Successive sequence changes in a nanobody against a DUF424 family protein

The target is a DUF424 family protein from the TACK group, and the sequence used here, which may be a single domain of it, is MTEEKKYIVRVISAPHYKIVNVCDEEVFGLTLEEGGLVIRISKEFYEGERVGEDELLKILKESSIINLTGERCVSLAINRGFAHKDAVKKVKSVPFLMIFKFTRW

The starting binder is a nanobody of 125 residues, numbered sequentially along the chain, with the sequence QVQLVESGGGVVQPGRSLRLSCAASGSIRGILSLGWYRQAPGKQRELVASIDLIGGTTNYADSVKGRFTISRDNSKNTMYLQMNSLKPEDTAVYYCYAFKLTFKDIGIIEAKYYWGQGTQVTVSS

Computed backbone of the complex, before any changes:
């Protein structure tokens, strides 16, 4: 095991809500293209603080809405019970996961 | 693209009341919260009152609790701020806001504020 692998986390706070956009460090800035679909893991959306796993987990627990991009952060969220694997979508083998922590009526 | 239009501001004496309105139009699906901020000259914009549309709760700044009431009329897409027992310290431009989600692409959600243009409230003798 080398250095601790990092995640890029952008937090958006509003009254009643905290939204977080997360990607694995290694996928930041990539453009993914598949079947006419083009997705950019863009600086404008994802640029934020670089954090380790422990801090990421704390942020995920405190957040209302979570965007996750990349194998490591998506696997972490599933293994720690934030979401089910059936919610994952992939583009060029890169997983994407959206998590909503809303109470239903 | 949500458009918000405030109205109801004005000049009043201390102790009097005003009712602000905020009419919403455009794409209103995906709004998570609505509310009011205010900004006095030389100060930062501060939260006054908010409604969580999903959880159904409301928040008020300590300085306005018991005096101000936020409410909605869903049939008119209009939010209100009833401001009672107004004080000179309440003088500010009042902005309504909407905090809204939009799905962009597969697996991506954008969340951002939409703001009205503001309405002036002045409390002076």
């Amino acid at each position: 095991m080398t250095e601790e692998k990092k995640y890029i986390v952008r937090v958006i706070s509003a009254p009643h809500y905290k939204i977080v956009n997360v990607c694995d460090e290694e996928v930041f800035g990539l453009t993914l293209e598949e079947g006419g679909l083009v997705i950019r893991i863009s600086k404008e959306f994802y640029e934020g603080e670089r954090v380790g796993e422990d801090e990421l987990l704390k942020i995920l627990k405190e957040s209302s809405i979570i965007n996750l991009t990349g194998e490591r952060c998506v696997s972490l969220a599933i293994n720690r019970g934030f979401a089910h694997k059936d919610a994952v979508k992939k583009v060029k083998s890169v997983p994407f996961l959206m998590i909503f922590k809303f109470t239903r009526w | 693209q949500v458009q918000l239009v405030e109205s109801g501001g004005g000049v009043v004496q201390p102790g009097r009341s005003l009712r602000l309105s905020c009419a919403a139009s455009g794409s209103i699906r995906g709004i998570l919260s609505l509310g009011w901020y205010r900004q006095a000259p030389g100060k930062q914009r501060e939260l006054v009152a908010s409604i969580d549309l999903i959880g159904g709760t409301t928040n008020y700044a300590d300085s306005v609790k018991g005096r101000f009431t936020i409410s909605r009329d869903n049939s008119k897409n209009t939010m209100y701020l009833q401001m009672n027992s107004l004080k000179p310290e309440d003088t500010a431009v009042y902005y309504c806001y909407a905090f809204k989600l939009t799905f962009k692409d597969i697996g991506i959600i954008e969340a951002k504020y939409y703001w009205g243009q503001g309405t002036q409230v002045t409390v002076s003798s």

Computed structures and interface scores, not laboratory measurements, stand behind every contact and every binding outcome described here.

The first round makes one swap in the third binding loop (CDR3), glutamate 110 to aspartate. The predicted effect is negative. In the parent sequence, Glu110 makes only slight contact with the target's Phe45. With Asp110, the model cannot place the binder reliably, so no new contacts can be read. Aspartate keeps the negative charge on a shorter side chain, and the contacts do not explain the loss. The starting sequence remains the parent.

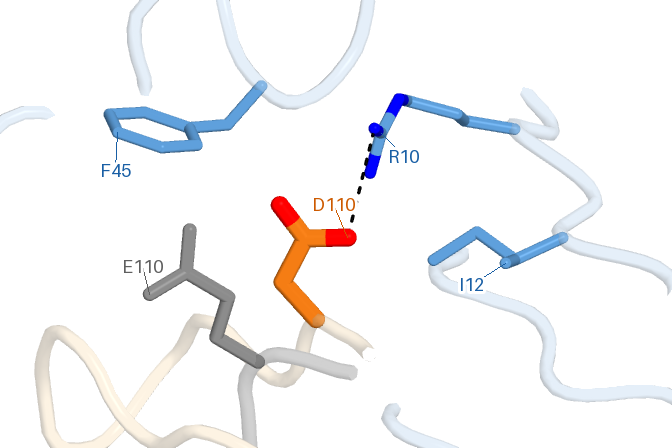
Close-up of glutamate 110 to aspartate, with the old side chain in gray, the new one in orange and the target's Arg10, Ile12 and Phe45 in blue. The close-ups each come from a single predicted structure, whose polar contacts are dashed; the text goes by what most predictions agree on, which may be fewer bonds.

The second round changes threonine 102 to tyrosine, also in CDR3. This swap is predicted to impair binding. Thr102 has no lasting contact with the target, so nothing obvious is given up, and the placement of the Tyr102 variant is too uncertain to show what the larger aromatic ring does. The cause stays open, and the parent sequence is unchanged.

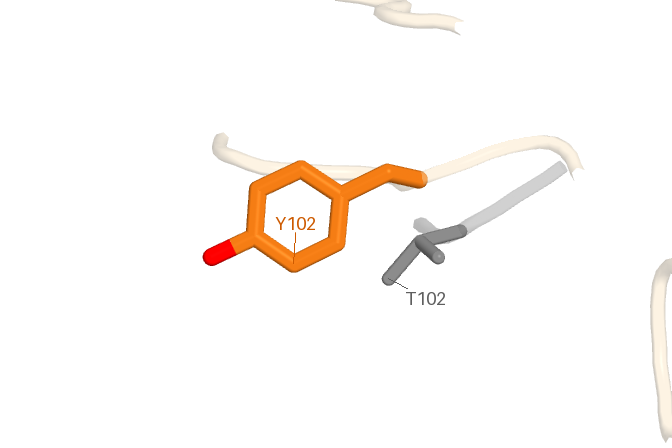
Close-up of threonine 102 to tyrosine, where no target residue is close enough to be drawn.

Three swaps come together in the next round: leucine 32 to phenylalanine in CDR1, serine 50 to alanine in CDR2 and isoleucine 108 to serine in CDR3. Together they are predicted to be severely damaging. In the parent, Leu32 lies against the target's Tyr17 and Phe102, Ser50 hydrogen-bonds to His16, and Ile108 sits against Phe45 and Phe96. None of the three replacements has a dependable position. One likely contributor is serine 108, which offers a small polar group where a greasy side chain had met two aromatic rings, but the round cannot separate the three. The parent stays.

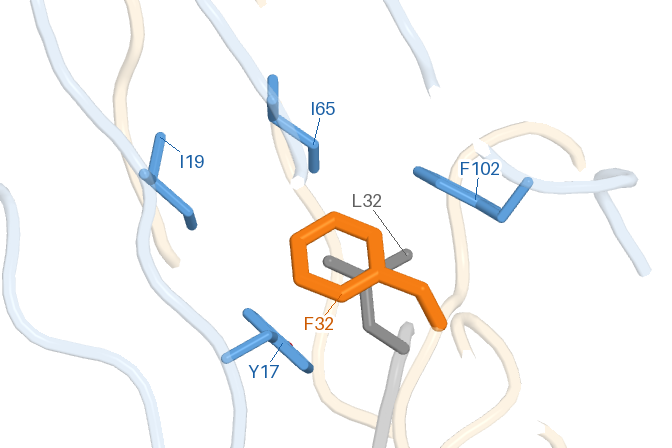
Close-up of leucine 32 to phenylalanine, with the target's Tyr17, Ile19, Ile65 and Phe102.

Next, aspartate 52 becomes leucine and isoleucine 54 becomes aspartate, both in CDR2, while aspartate 105 in CDR3 becomes glutamate. Computed binding goes down. Before the change, Asp52 contacts the target's His16 and Tyr17 and hydrogen-bonds to Tyr17, Ile54 touches Tyr17 and Phe102, and Asp105 lies against Ile39. The new contacts cannot be trusted. Leucine has no polar group to replace the aspartate's bond to Tyr17, which may account for part of the drop. The parent sequence is kept.

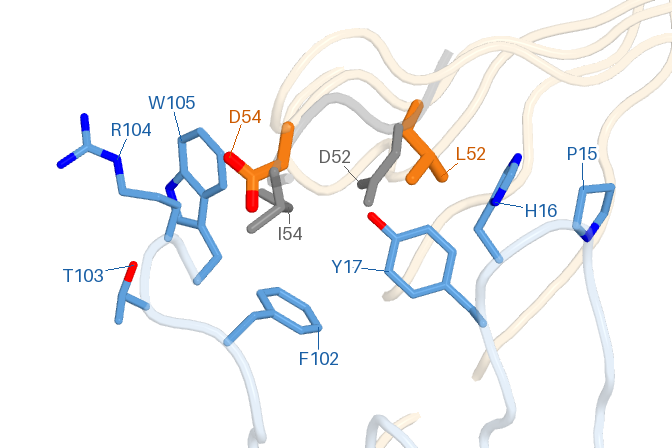
Close-up of isoleucine 54 to aspartate and aspartate 52 to leucine, with the target's His16, Tyr17 and Phe102 among the residues drawn.

The following round combines three CDR3 swaps: threonine 102 to tyrosine, phenylalanine 103 to isoleucine and glutamate 110 to aspartate. Predicted affinity increases by a large margin, and this triple variant becomes the parent sequence. Tyr102 still has no steady partner, and Ile103 keeps the contacts of Phe103 with the target's Met98 and Phe100. Asp110 now forms a salt bridge with the target's Arg10 and rests on Phe45. Nearby, Ile106 gains Phe96 and the backbone of Gly107 gains a hydrogen bond to Tyr46, while Ile108 loses Phe96, Ile109 loses its backbone bond to Asn67 and Ala111 loses Ile19. The pairing of opposite charges probably helps, yet the swaps at 102 and 110 each scored worse alone, and the one at 103 has not been tried alone. The gain therefore belongs to the combination.

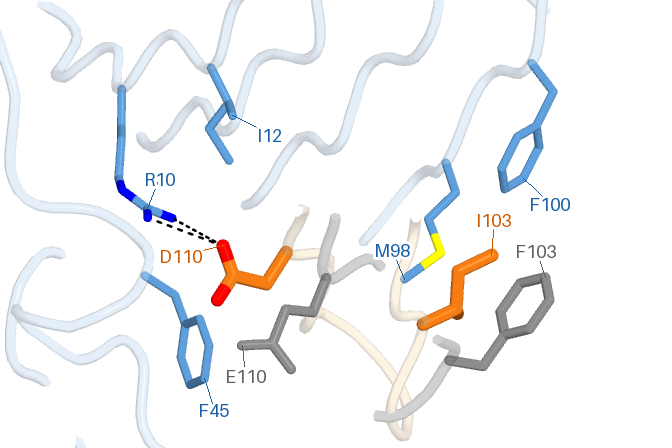
Close-up of phenylalanine 103 to isoleucine and glutamate 110 to aspartate, with the target's Arg10, Phe45, Met98 and Phe100 among the residues drawn.

From this new parent, isoleucine 106 is changed to threonine, glycine 107 to serine and isoleucine 109 to leucine, all in CDR3. The predicted effect is strongly negative. Ile106 had been set against the target's Ile39, Lys89 and Phe96. The backbone of Gly107 had bonded to Tyr46 and Asn67, and that of Ile109 to Asn21, with its side chain on Asn67 and Met98. The variant has no reliable placement. A side chain at 107, where glycine has none, may disturb this close backbone contact, though the other two swaps could matter as much. The parent is retained.

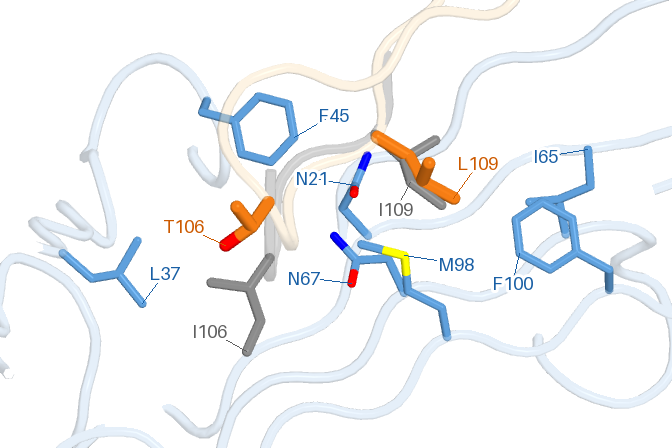
Close-up of isoleucine 109 to leucine and isoleucine 106 to threonine, with the target's Asn21, Asn67 and Met98 among the residues drawn.

Aspartate 52 to phenylalanine in CDR2 is then joined by leucine 101 to isoleucine and alanine 111 to valine in CDR3. This set is predicted to impair binding greatly. Here the model does give a readable answer: the binder shifts on the target. Phe52 lies on Tyr17 and Phe102, but the aspartate's hydrogen bonds to His16 and Tyr17 are gone. Ile101 only grazes Ile65 and Phe100, whereas Leu101 had been firmly against Ile65, and Val111 gains firmer contact with Ile12 and Ile19. Elsewhere Leu32 trades Tyr17 for Ile65 and Phe100, Ser33 swaps packing on Tyr17 for a hydrogen bond to it, and Leu47 leaves Pro15. The added hydrophobic contact apparently does not repay the lost polar ones. The parent sequence stands.

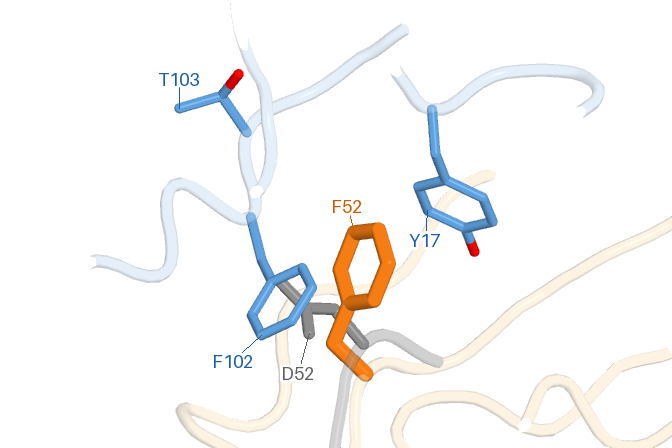
Close-up of aspartate 52 to phenylalanine, with the old binder laid onto the new pose and the target's Tyr17, Phe102 and Thr103 drawn.

The next three swaps are serine 50 to asparagine in CDR2, and isoleucine 103 to asparagine and isoleucine 106 to valine in CDR3. Computed binding goes down sharply. Ser50 had touched the target's Pro15 and bonded to His16, Ile103 had lain against Met98 and Phe100, and Ile106 had covered Ile39, Lys89 and Phe96. No trustworthy contacts replace them. Asparagine 103 puts a polar amide beside hydrophobic Met98 and Phe100, a plausible but unisolated source of trouble. The parent does not change.

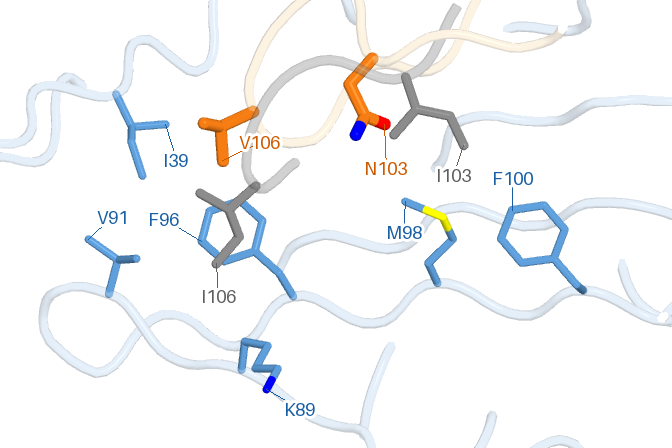
Close-up of isoleucine 106 to valine and isoleucine 103 to asparagine, with the target's Ile39, Phe96, Met98 and Phe100 among the residues drawn.

Three more CDR3 positions move together: phenylalanine 99 to leucine, isoleucine 106 to leucine and tyrosine 113 to glutamate. The trio is predicted to be highly damaging. Leu99 keeps Ala14, Tyr17 and Ile19 on the target but loses Ile12. Leu106 reaches Leu37 and Val91 as well as Ile39 and Phe96, but leaves Lys89. Glu113 touches Ile12, giving up Tyr113's side-chain bond to the backbone of Ser13 and its packing on Ala14 and Pro15. There are gains around them, with Asp105 on Leu37, Ile108 on Phe96 and a backbone bond from Ile109 to Asn67. Against these, Ile103 loses both Met98 and Phe100, and Gly107 loses its bond to Tyr46. The lost hydrophobic contact at 103 may weigh most. The parent is carried on as before.

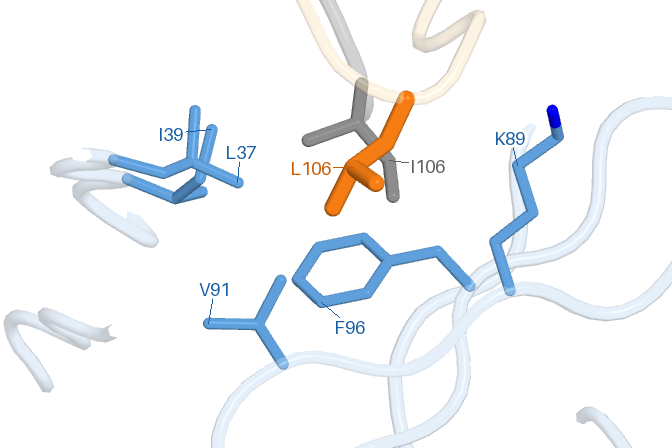
Close-up of isoleucine 106 to leucine, with the target's Leu37, Ile39, Lys89, Val91 and Phe96.

Leucine 32 to threonine in CDR1 is now tested with glycine 107 to leucine and tyrosine 113 to histidine in CDR3. Predicted affinity decreases by a wide margin. The parent's Leu32 rests on the target's Tyr17, Gly107 bonds through its backbone to Tyr46 and Asn67, and Tyr113 holds the backbone of Ser13 while lying against Ala14 and Pro15. The variant's contacts are unresolved. Leucine is bulky where glycine fits closely, which could explain some of the loss. The parent sequence remains.

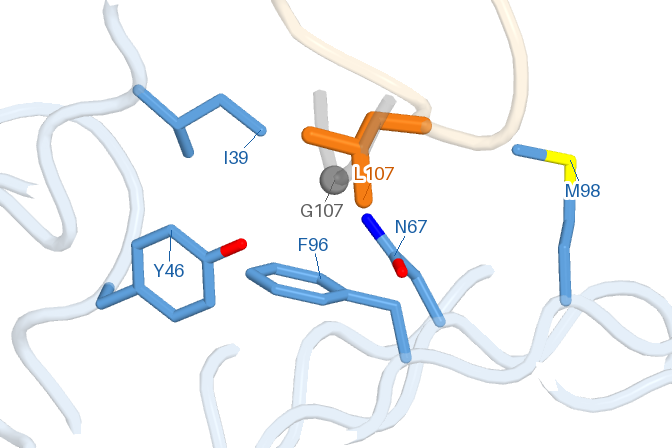
Close-up of glycine 107 to leucine, with the target's Tyr46, Asn67, Phe96 and Met98 among the residues drawn.

Two CDR2 swaps follow, serine 50 to methionine and isoleucine 54 to leucine. The pair is predicted to be very damaging. Ser50 had contacted Pro15 and hydrogen-bonded to His16 on the target, and Ile54 had met Tyr17 and Phe102. The model does not settle on contacts for either replacement. Methionine lacks the hydroxyl that serine offers His16, a likely cost. Leucine is as hydrophobic as isoleucine, so greasiness alone does not tell us whether position 54 contributes. The parent is kept.

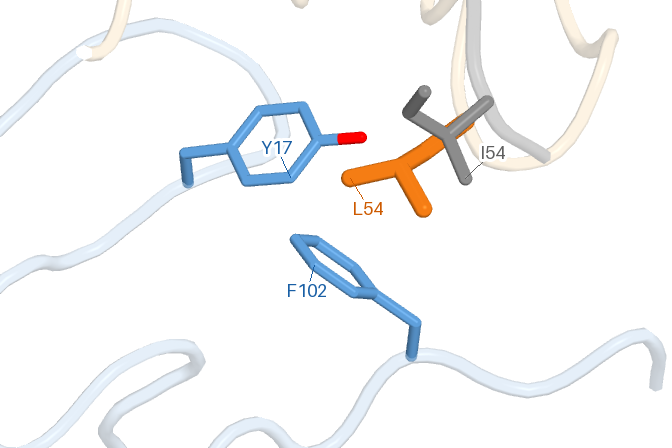
Close-up of isoleucine 54 to leucine, with the variant laid onto the earlier design's pose and the target's Tyr17 and Phe102 drawn.

Threonine 57 to leucine, in CDR2, is tried alone. It is predicted to be tolerated, with computed binding about level. Both side chains make only slight contact with the target's His16, which fits so small an effect, although neighbouring Asn59 loses its own contact with His16. Without an advantage, the swap is not adopted.

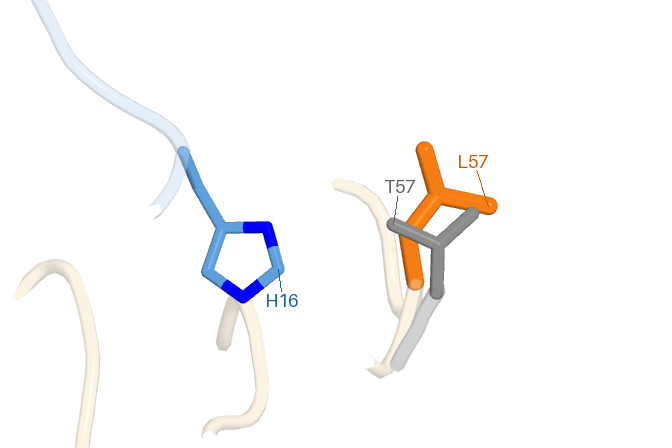
Close-up of threonine 57 to leucine, with the target's His16.

The next round pairs serine 33 to aspartate in CDR1 with tyrosine 113 to histidine in CDR3. The predicted effect is positive, and the double variant becomes the parent sequence. Ser33 had used its side chain to bond to the backbone of the target's Pro15 and had packed on Tyr17. Asp33 bonds instead to the backbone of His16 and touches both His16 and Tyr17. His113 keeps only faint contact with Ile12 and Ser13, losing what Tyr113 held, and Asn59 no longer meets His16. The richer contacts at 33 make it the likelier source of the gain, but neither swap is tested alone.

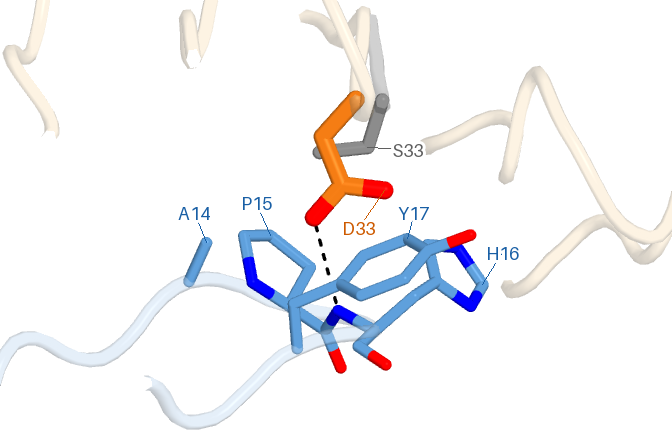
Close-up of serine 33 to aspartate, with the target's Ala14, Pro15, His16 and Tyr17.

Aspartate 52 to tyrosine in CDR2 and isoleucine 109 to tryptophan in CDR3 come next. They are predicted to impair binding severely. Asp52 had packed on His16 and Tyr17 and hydrogen-bonded to Tyr17, while Ile109 had held Asn21 through its backbone and Asn67 and Met98 through its side chain. Neither new residue can be located with confidence. Losing the aspartate's negative charge may hurt, but its share cannot be told from that of the tryptophan. The parent is unchanged.

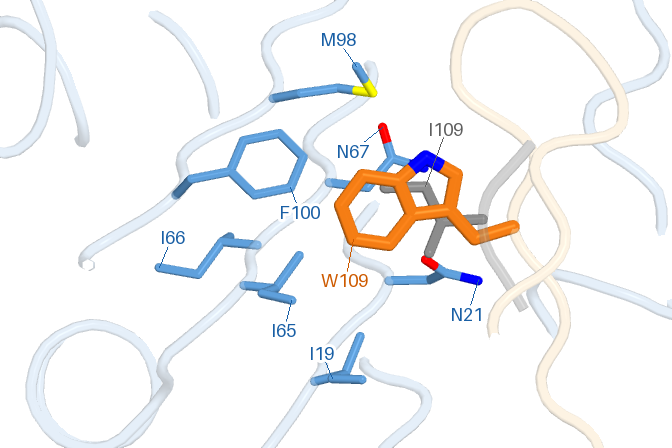
Close-up of isoleucine 109 to tryptophan, with the target's Asn21, Asn67 and Met98 among the residues drawn.

Leucine 32 to histidine in CDR1 is combined with phenylalanine 99 to methionine in CDR3. Computed binding falls steeply. Leu32 had sat on the target's Tyr17, and Phe99 on Ile12, Ala14 and Ile19. What replaces these contacts is unclear. Methionine lacks the aromatic ring of phenylalanine, and histidine is more polar than leucine; either change could weaken a largely hydrophobic patch. The parent sequence is retained.

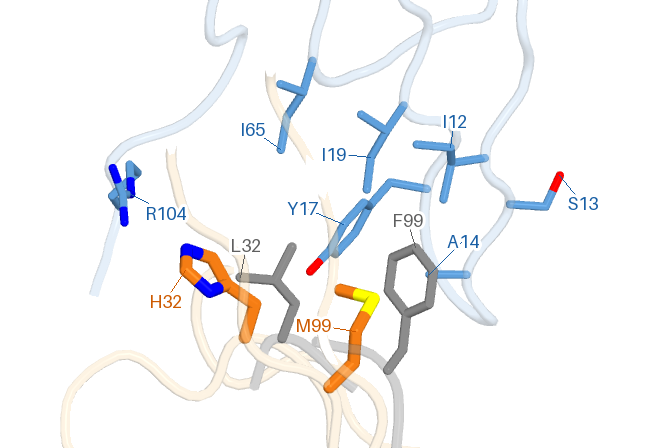
Close-up of phenylalanine 99 to methionine and leucine 32 to histidine, with the target's Ile12, Ala14, Tyr17 and Ile19 among the residues drawn.

Isoleucine 108 to glycine, in CDR3, is a single swap. It is predicted to be damaging. Ile108 had packed on the target's Phe45; Gly108 only brushes Phe45 and its neighbours. Ile106 gains Val91 and Ile109 gains Ile19, but Gly107 loses its backbone bond to Asn67. The missing hydrophobic side chain is the simplest explanation. The parent stays in place.

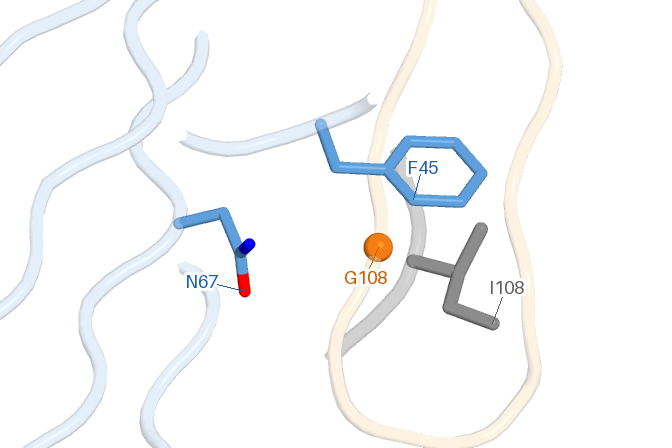
Close-up of isoleucine 108 to glycine, with the target's Phe45 and Asn67.

Lysine 104 to tyrosine, again in CDR3, is also made alone. It is predicted to be advantageous, and the variant becomes the parent sequence. Lys104 had no steady contact with the target, whereas Tyr104 lies against Phe45. Phe99 also picks up Tyr17, and Asp105 picks up Ile39. An aromatic ring probably suits Phe45 better than a flexible charged chain, and here the gain belongs to one swap.

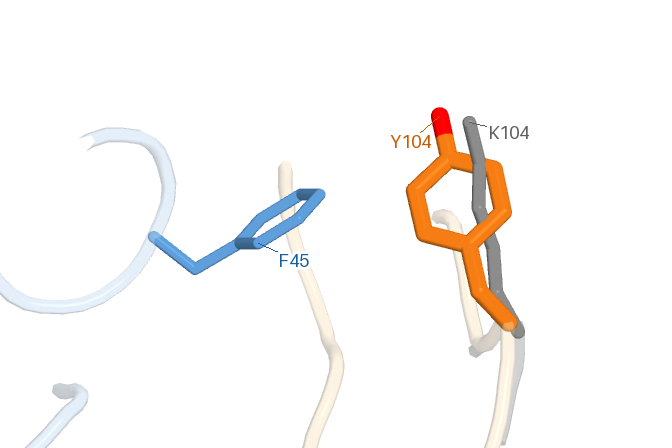
Close-up of lysine 104 to tyrosine, with the target's Phe45.

The best design overall is this last parent, which carries Asp33, Tyr102, Ile103, Tyr104, Asp110 and His113 and is predicted to bind far better than the starting sequence: QVQLVESGGGVVQPGRSLRLSCAASGSIRGILDLGWYRQAPGKQRELVASIDLIGGTTNYADSVKGRFTISRDNSKNTMYLQMNSLKPEDTAVYYCYAFKLYIYDIGIIDAKHYWGQGTQVTVSS

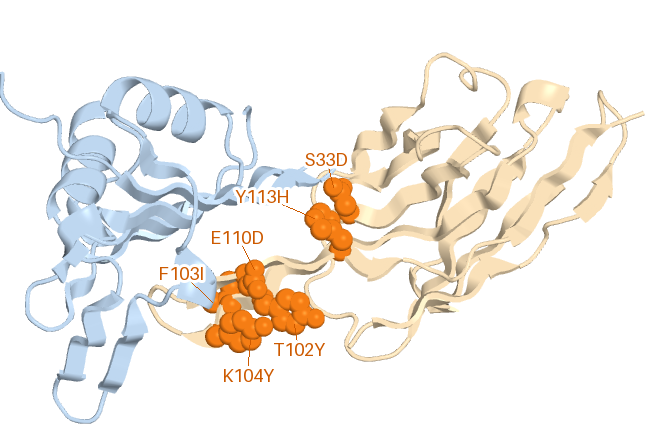
The whole final complex, with the target in pale blue, the binder in pale orange and the side chains that differ from the start shown as orange spheres.

The predictions favor a binder with a hydrophobic CDR3 and a few well-placed polar groups. Phe99 covers the target's Ile12, Ala14, Tyr17 and Ile19, and both smaller, non-aromatic replacements appeared in losing sets. Ile106 serves Ile39, Lys89 and Phe96; threonine, valine and leucine there all came with large losses, though never alone. Position 108 needs hydrophobic bulk against Phe45, as the glycine swap shows by itself. Position 103 should stay hydrophobic beside Phe100, and an aromatic residue at 104 is favored against Phe45. Glycine 107 and isoleucine 109, whose backbones bond to the target, are best left alone, since every set that altered them fared much worse.

Among polar positions, Asp52 serves His16 and Tyr17, and each set that replaced it lost predicted affinity. Ser50 suits His16 and Pro15, with the same caution about combined swaps. Asp33 looks useful near His16, and Asp110 can pair with Arg10, but the latter helped only alongside the changes at 102 and 103. Leu32 and Ile54 are safest kept against Tyr17, while position 57 has some freedom. Position 113 depends on its company: histidine appears in both a losing set and a winning one.

What to avoid, then, is polar or missing side chains against Phe45, Met98 and Phe100, added bulk at glycine 107, and the loss of the acid at 52. Swaps are also worth testing both singly and together, because two that lowered predicted binding alone were part of the largest predicted gain.